# Antibody Fv variants against the RAN1 HMA domain

The binder covers two helices, the neighbouring strands and their connecting loops on the HMA domain of RAN1, a copper-transporting ATPase from Arabidopsis thaliana. One helix presents mostly small, uncharged side chains, while the other is acidic. All structures and outcomes here are computed, and none has been measured in the lab.

Target sequence: RKIQVGVTGMTCAACSNSVEAALMNVNGVFKASVALLQNRADVVFDPNLVKEEDIKEAIEDAGFEAE

Starting design: VH: QVQLVQSGAEVKKPGASVKVSCKASGYTFTDHRIHWVRQAPGQGLEWMGYIRPDSGTTKYHQNFKDRVTMTRDTSISTAYMELSRLRSDDTAVYYCARVLDVGGRRGGFAYWGQGTTVTVSS VL: DIVMSQSPSSLSASVGDRVTITCKSSQSDYSAQYLPLYLAWYQQKPGKSPKLLIYWGDTLESGVPDRFSGSGSGTDFTLTISSLQPEDFATYYCQQQYGIYTFGQGTKLEIK

Structure prediction before any mutation:
Amino acid sequence: RKIQVGVTGMTCAACSNSVEAALMNVNGVFKASVALLQNRADVVFDPNLVKEEDIKEAIEDAGFEAE
Amino acid sequence: QVQLVQSGAEVKKPGASVKVSCKASGYTFTDHRIHWVRQAPGQGLEWMGYIRPDSGTTKYHQNFKDRVTMTRDTSISTAYMELSRLRSDDTAVYYCARVLDVGGRRGGFAYWGQGTTVTVSS
Amino acid sequence: DIVMSQSPSSLSASVGDRVTITCKSSQSDYSAQYLPLYLAWYQQKPGKSPKLLIYWGDTLESGVPDRFSGSGSGTDFTLTISSLQPEDFATYYCQQQYGIYTFGQGTKLEIK
């Protein structure tokens, strides 16, 4: 499964890197690619382990808004 | 102006429950989590958890997970924290708090209620 | 089971002194390198709610005097008051806001 999630509030490379780190810490996420300039995260995950809500929660736990 | 106004002081006996309210104004209530933080006399600050007012979804610190319930009523912009099976070491000031939000990035707790003193004694 | 350890637990200082308070996170995973992005400092006076001083590790909250500054890298963080004023005698708390919200135990700053 692949999903795109909007991410608001990222203003620097450290912000986008921290979101990537937070997403990769979610059990069942295989790949996370965060595009700072496009306010977007592209996430590949196992839908039997992880829901879209869990992915958004990980982004919000890192201090940014997820859509 | 963002404002968080809490309910008044409570005196409870061990084994009882207490429910503290936090009424929000000056912003769209459903846009921001409400956090609860307590402080025992002479002690530091202890984060208890938060509620998301839009969904009612909660996250509790492990130390309180078995005894705390956080709820809200969006029609009156009010969050609630209920702590059950009270014991004397639950005597504390209980605060609600909201983070600063700058362009979608959350900062620190910029907004605090005035605190609600809960005293648990025989 | 993250712990934020502040040092010192208390100190006495005079008006005009430069004061430094440190905070250390027990977090040790890959995300720990980004912890400065999630660090806040608060001031609290007796009987009052905490007041936000600094967020994102080094950003001053509106209305906070510029004698306050924050710094840090990895898991080590510092609050500095460059020239202590009478109104600065209070207790100071650090806080890490990553997933869960963990406060340090506090540092009491007293008049010498």
């Amino acid at each position: 499964r692949k999903i795109q999630v909007g991410v608001t509030g990222m203003t620097c490379a450290a912000c986008s890197n921290s979101v990537e780190a937070a997403l990769m810490n979610v059990n069942g996420v295989f790949k996370a690619s965060v595009a700072l300039l496009q306010n977007r995260a592209d996430v590949v995950f196992d839908p039997n382990l992880v829901k879209e809500e869990d992915i958004k929660e990980a982004i919000e736990d890192a201090g940014f808004e997820a859509e | 102006q963002v404002q968080l106004v809490q309910s008044g002081a409570e005196v409870k006996k061990p084994g009882a429950s207490v429910k503290v309210s936090c009424k929000a104004s000056g912003y769209t209530f459903t846009d921001h989590r409400i956090h609860w933080v307590r402080q025992a006399p002479g002690q530091g600050l202890e984060w208890m958890g938060y509620i998301r007012p839009d969904s009612g979804t909660t996250k509790y610190h492990q130390n309180f997970k078995d005894r705390v319930t956080m709820t809200r009523d969006t029609s009156i912009s009010t969050a609630y924290m209920e702590l059950s099976r009270l014991r004397s070491d639950d005597t504390a000031v209980y605060y609600c708090a909201r983070v600063l939000d700058v362009g979608g990035r959350r900062g620190g707790f910029a907004y605090w209620g005035q605190g609600t003193t809960v005293t648990v004694s025989s | 089971d993250i712990v934020m350890s502040q040092s010192p637990s208390s100190l006495s200082a005079s008006v005009g002194d430069r004061v430094t308070i440190t905070c250390k996170s027990s977090q040790s995973d890959y995300s720990a390198q980004y912890l400065p992005l999630y660090l806040a400092w608060y001031q609290q006076k007796p009987g009052k709610s905490p007041k936000l001083l600094i967020y994102w590790g080094d950003t001053l909250e509106s209305g906070v005097p510029d004698r306050f500054s924050g710094s840090g890298s990895g898991t080590d963080f510092t609050l500095t008051i460059s020239s202590l004023q009478p109104e600065d005698f209070a207790t100071y708390y650090c806080q890490q806001q990553y997933g869960i919200y963990t406060f340090g135990q506090g540092t009491k700053l007293e008049i010498k």

Numbering is sequential along each chain. Binder residues carry the prefix VH or VL, and unprefixed residues are the target's. At the start, CDR-L1 lies along the helix bearing A14 to N25, basic residues of CDR-H1 and CDR-H2 meet E60 and D61, and CDR-H3 runs beside G63 to E65. Each variant is built on and compared with the working design, the best so far.

1. VL I100P changes a CDR-L3 isoleucine that has no stable contact with the target. We'd expect binding to be on par with the starting design's, which stays the working design. Proline makes no lasting contact either, which probably explains the tolerance, although the bonds to E60 and D61 rearrange.

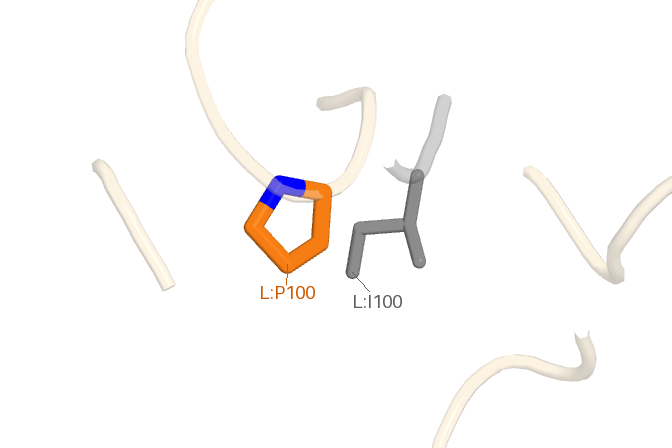
VL I100P, with the old side chain gray and the new one orange; target residues are blue in close-ups, but none is near enough to draw here. In every panel, a dashed line is a polar contact in that particular model; some don't hold up in repeat predictions, and the text doesn't count them.

2. VL S31L replaces a CDR-L1 serine that hydrogen-bonds to N25. The variant is predicted to perform better against the target and becomes the working design. Leucine rests against A21 and N25, and VL Y98 gains a hydrogen bond to the S18 backbone. The serine's bond appears dispensable, and the benefit may owe as much to how the loop settles without serine as to the new packing.

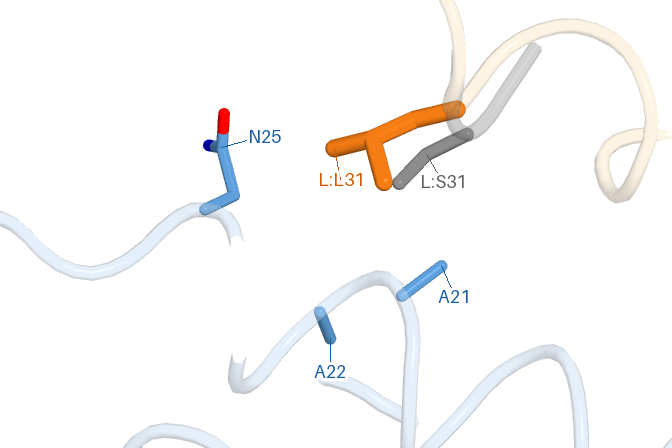
VL S31L with target A21, A22 and N25.

3. VL G99Y adds a ring to a CDR-L3 position whose backbone hydrogen-bonds to that of D61. The target is expected to find this an equivalent partner, so glycine stays. Tyrosine bonds to the A22 backbone and leans on D61, while VH R33 switches from E60 to E57 and VH K59 loses its salt bridge. Gains and losses may cancel.

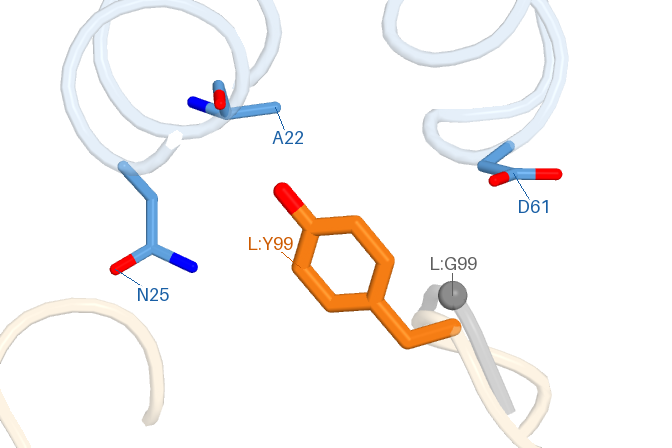
VL G99Y with target A22, N25 and D61.

4. VH R52N removes the charge from a CDR-H2 residue that forms a salt bridge with E60. Predicted binding matches the working design's, and the change is not kept. Asparagine only brushes E57 and E60, but new polar contacts from VH R33, VH Y50 and VH T57 plausibly compensate.

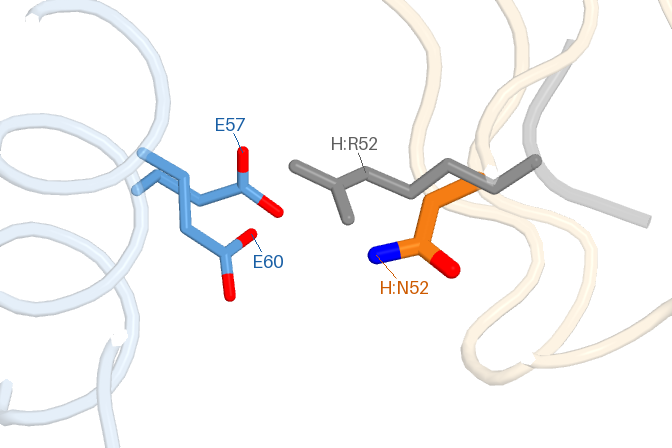
VH R52N with target E57 and E60.

5. VH R105L replaces the CDR-H3 arginine lying against G9 and F64. The variant performs far worse than the working design in the prediction and is dropped. No reliable binding pose emerges, so its contacts cannot be read. Leucine may lack the reach or the charge that this site needs.

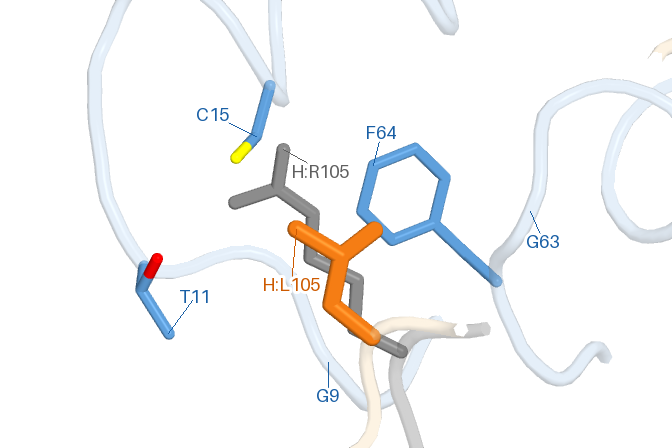
VH R105L with target G9, T11, C15, G63 and F64.

6. VH K59S shortens the CDR-H2 lysine that pairs with D61. The modelled grip on the target is about the same, so lysine stays. Serine has no persistent contact, while VL Y30 gains hydrogen bonds to the backbones of A21 and N25. This salt bridge seems optional.

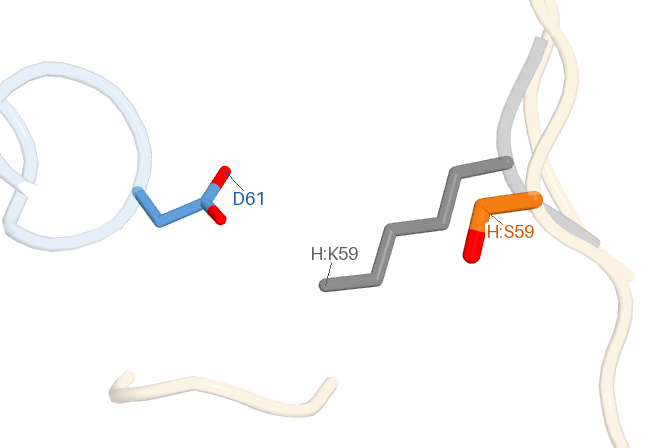
VH K59S with target D61.

7. VH G104N gives a side chain to the CDR-H3 glycine whose backbone pairs with that of E65. We'd expect weaker binding than the working design's, and the change is set aside. Asparagine hydrogen-bonds to T8 and touches E65, but the backbone pairing is gone. Glycine probably allows a close approach or a loop shape that a side chain hinders.

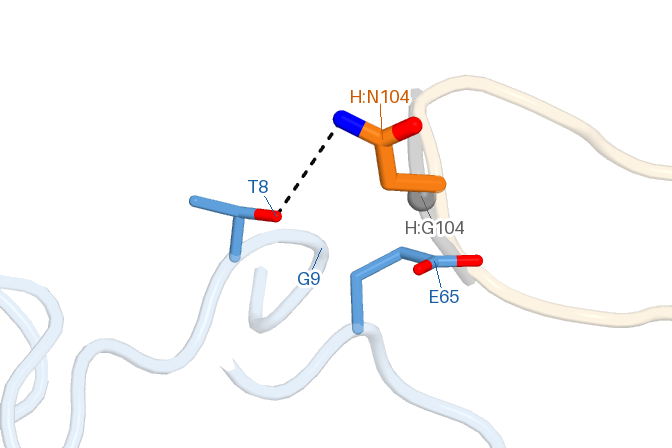
VH G104N with target T8, G9 and E65.

8. VL L37W enlarges the CDR-L1 leucine that sits on A14. Its predicted performance falls far below the working design's, so leucine is retained. The pose is too uncertain to interpret, though tryptophan may simply be too bulky this close to the helix.

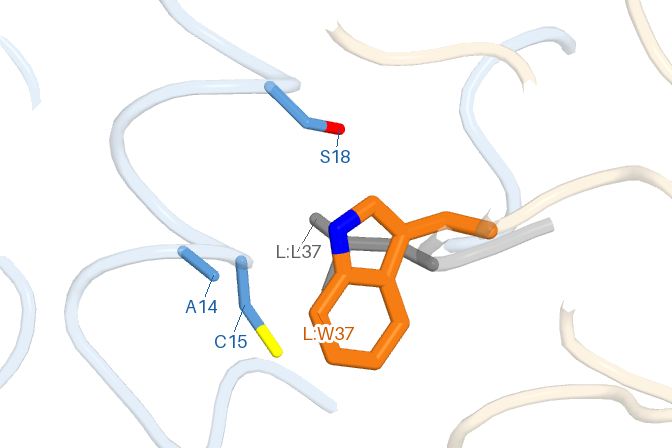
VL L37W with target A14, C15 and S18.

9. VH K59R keeps the positive charge of the lysine bridged to D61. The target is predicted to find the variant neither a tighter nor a looser partner, and the working design stands. Arginine reaches both E57 and D61, while some VL contacts with S18 and D61 disappear. Extra charge pairing here appears to add little.

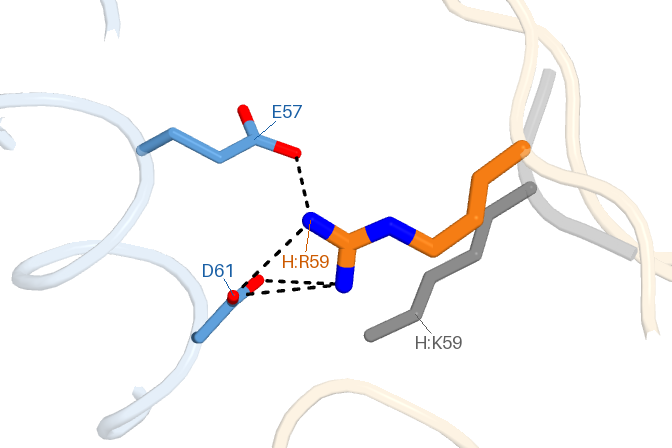
VH K59R with target E57 and D61.

10. VH R105Y puts an aromatic ring in place of the arginine on G9 and F64. Expected binding is far weaker than the working design's, and arginine stays. As with leucine, no dependable pose is found. That both an aliphatic and an aromatic replacement fare so poorly suggests that hydrophobic surface cannot stand in for arginine's length, flexibility or charge.

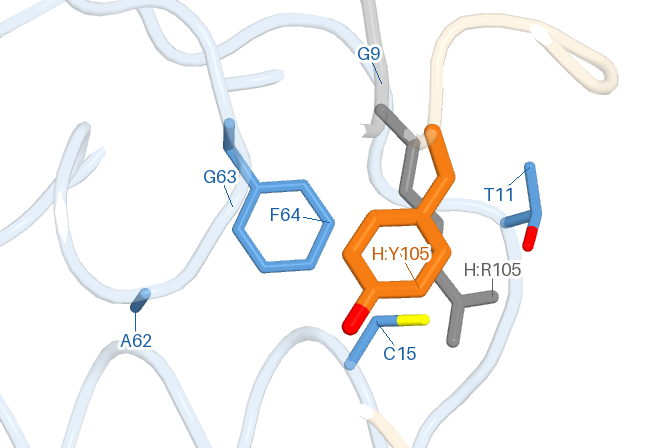
VH R105Y with target G9, T11, C15, A62, G63 and F64.

11. VH G103Y alters a CDR-H3 glycine that only grazes T8 and G9. The variant is computed to perform on par with the working design and is not adopted. Tyrosine has the same faint contact, so the position seems to have room for a ring but little for it to engage.

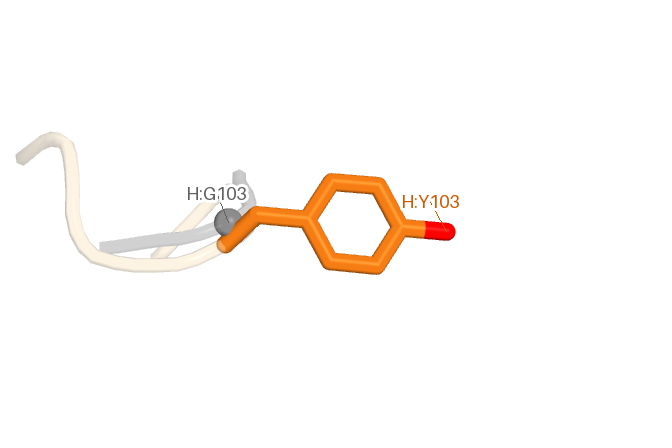
VH G103Y, with no target residue near enough to draw.

12. VH K59Y exchanges the lysine paired with D61 for an uncharged ring. The target should find this an unchanged partner, according to the prediction, and lysine remains. Tyrosine holds no regular contact, while VH R33 picks up E57. With serine, arginine and tyrosine all tolerated, this side chain probably matters little.

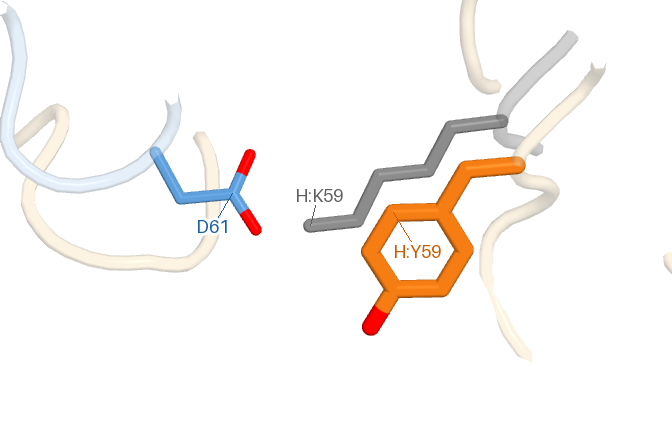
VH K59Y with target D61.

13. VL L31R introduces a charge where leucine rests on A21 and N25. We'd expect binding similar to the working design's, which keeps its leucine. Arginine finds no settled contact, but VH G103 bonds to the G9 backbone and VH R106 takes over the E60 salt bridge from VH R52. Either these shifts compensate, or leucine's packing is not the main source of its advantage over serine.

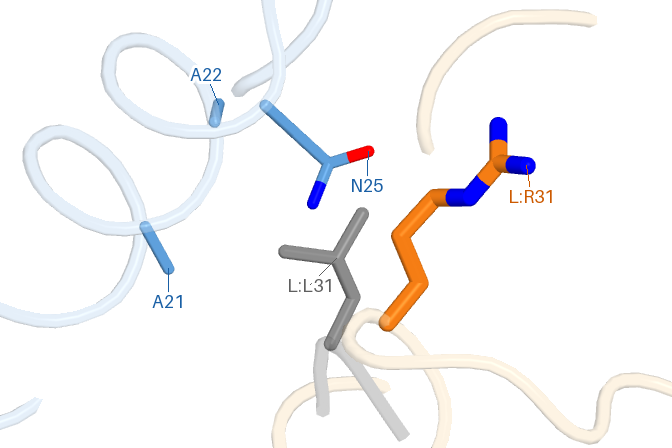
VL L31R with target A21, A22 and N25.

14. VL Y34S removes the CDR-L1 ring that spans N17, S18 and A21. The variant is predicted to perform worse than the working design and is discarded. Serine merely skims A14 and S18, VL L31 leaves A21, and VH R33 and VH K59 lose salt bridges. The broad ring likely covers these small helix residues and steadies the wider interface.

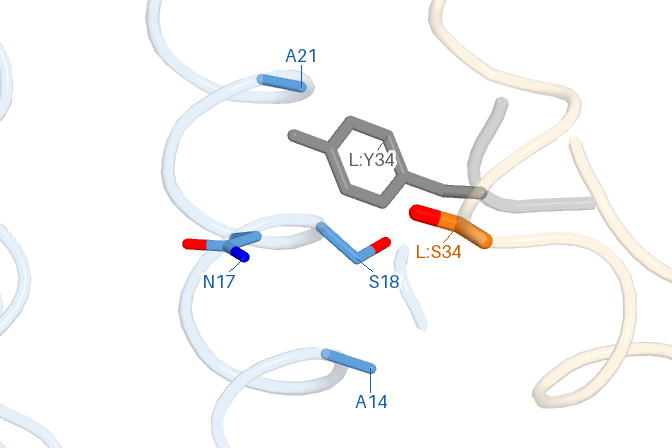
VL Y34S with target A14, N17, S18 and A21.

15. VH G104I places a branched side chain on the glycine paired with the E65 backbone. The target is expected to find this a far looser partner, so the working design is unchanged. The binder shifts: isoleucine meets G9 and T11, the E65 pairing is lost, and VH R105 leaves G9 and F64 for C15. Together with the asparagine result, this suggests that the loop needs glycine to seat properly.

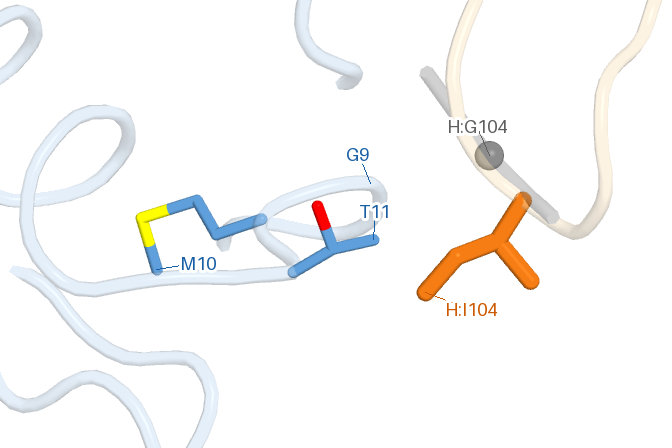
VH G104I with target G9, M10 and T11, the old binder laid onto the new pose.

16. VL Y38V trims a CDR-L1 tyrosine that lies against S18 and A62, hydrogen-bonding to S18 and to the A62 backbone. We'd expect stronger binding, and the variant becomes the working design. Valine hardly reaches A62, but VH G103 bonds to the G9 backbone, VH K59 adds a bridge to E57, and VL Y98 settles on D61. Although hydrogen bonds are lost, the smaller residue may let the other loops fit better.

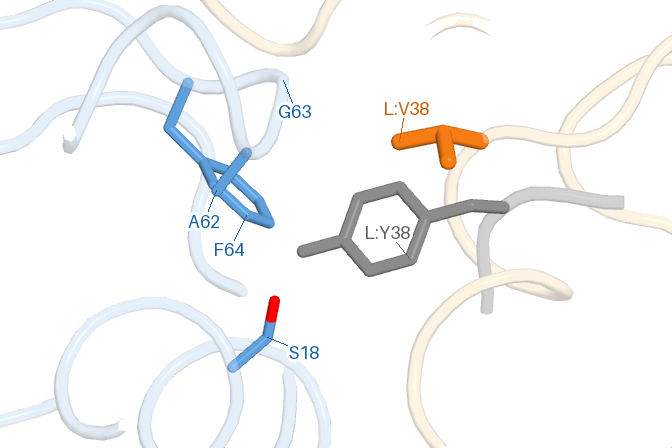
VL Y38V with target S18, A62, G63 and F64.

17. VH R52K swaps the arginine bridged to E60 for another basic residue. Predicted performance is slightly better than the working design's, and the change is carried forward. Lysine makes the same salt bridge and no other contact changes, so the contacts do not explain the small gain.

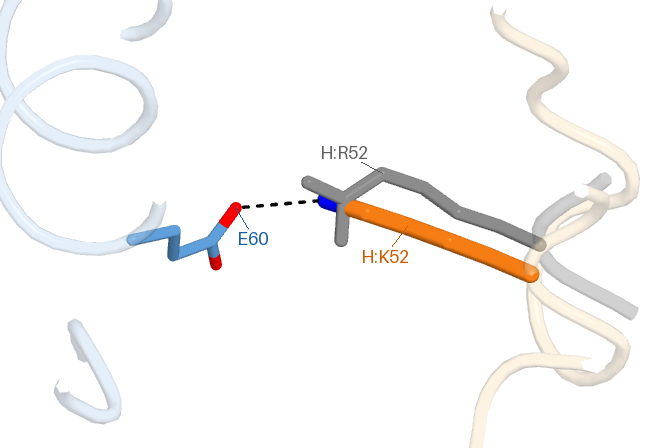
VH R52K with target E60.

18. VL G99Y returns on a working design in which the glycine only lightly touches D61. The target is predicted to find this a looser partner, and glycine is kept. Tyrosine's contact with D61 is just as slight, and the contacts gained by VL Y30 and VL Y98 do not account for the decline. The same change is neutral in variant 3, so its effect seems to depend on the rest of the design.

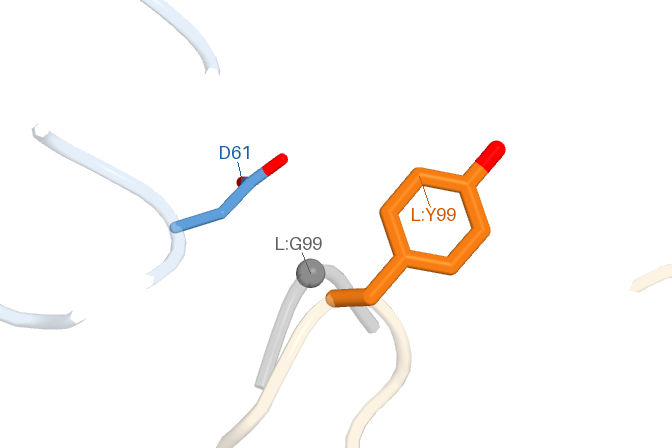
VL G99Y with target D61.

The best design overall is VL S31L + VL Y38V + VH R52K. It is predicted to bind far better than the start, with a confidently modelled interface.

Final design: VH: QVQLVQSGAEVKKPGASVKVSCKASGYTFTDHRIHWVRQAPGQGLEWMGYIKPDSGTTKYHQNFKDRVTMTRDTSISTAYMELSRLRSDDTAVYYCARVLDVGGRRGGFAYWGQGTTVTVSS VL: DIVMSQSPSSLSASVGDRVTITCKSSQSDYLAQYLPLVLAWYQQKPGKSPKLLIYWGDTLESGVPDRFSGSGSGTDFTLTISSLQPEDFATYYCQQQYGIYTFGQGTKLEIK

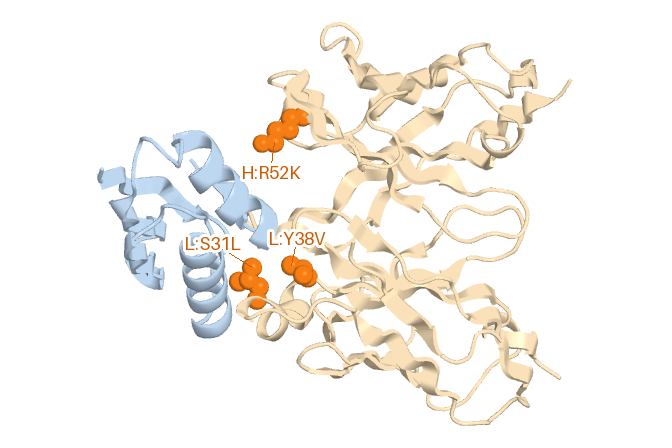
The whole final complex, with the target pale blue, the binder pale orange and the side chains that differ from the start as orange spheres.

The predictions favor a binder whose CDR-H3 lies closely along the target's G63 to E65. That means glycine at VH 104 for backbone pairing with E65, and arginine at VH 105 against G9 and F64. VH R106 also bonds to the target backbone here, though no variant tests it.

Along the helix bearing A14 to N25, they favor side chains sized to each site: a broad ring at VL 34, leucine at VL 37, and the smaller valine over tyrosine at VL 38. At VL 31, leucine beats serine and arginine does about as well. The acidic helix is more forgiving, with a slight preference for lysine over arginine at VH 52 and wide tolerance at VH 59.

The changes to avoid, on these predictions, are a side chain at VH 104, leucine or tyrosine at VH 105, tryptophan at VL 37, loss of the ring at VL 34 and, in the final design, tyrosine at VL 99.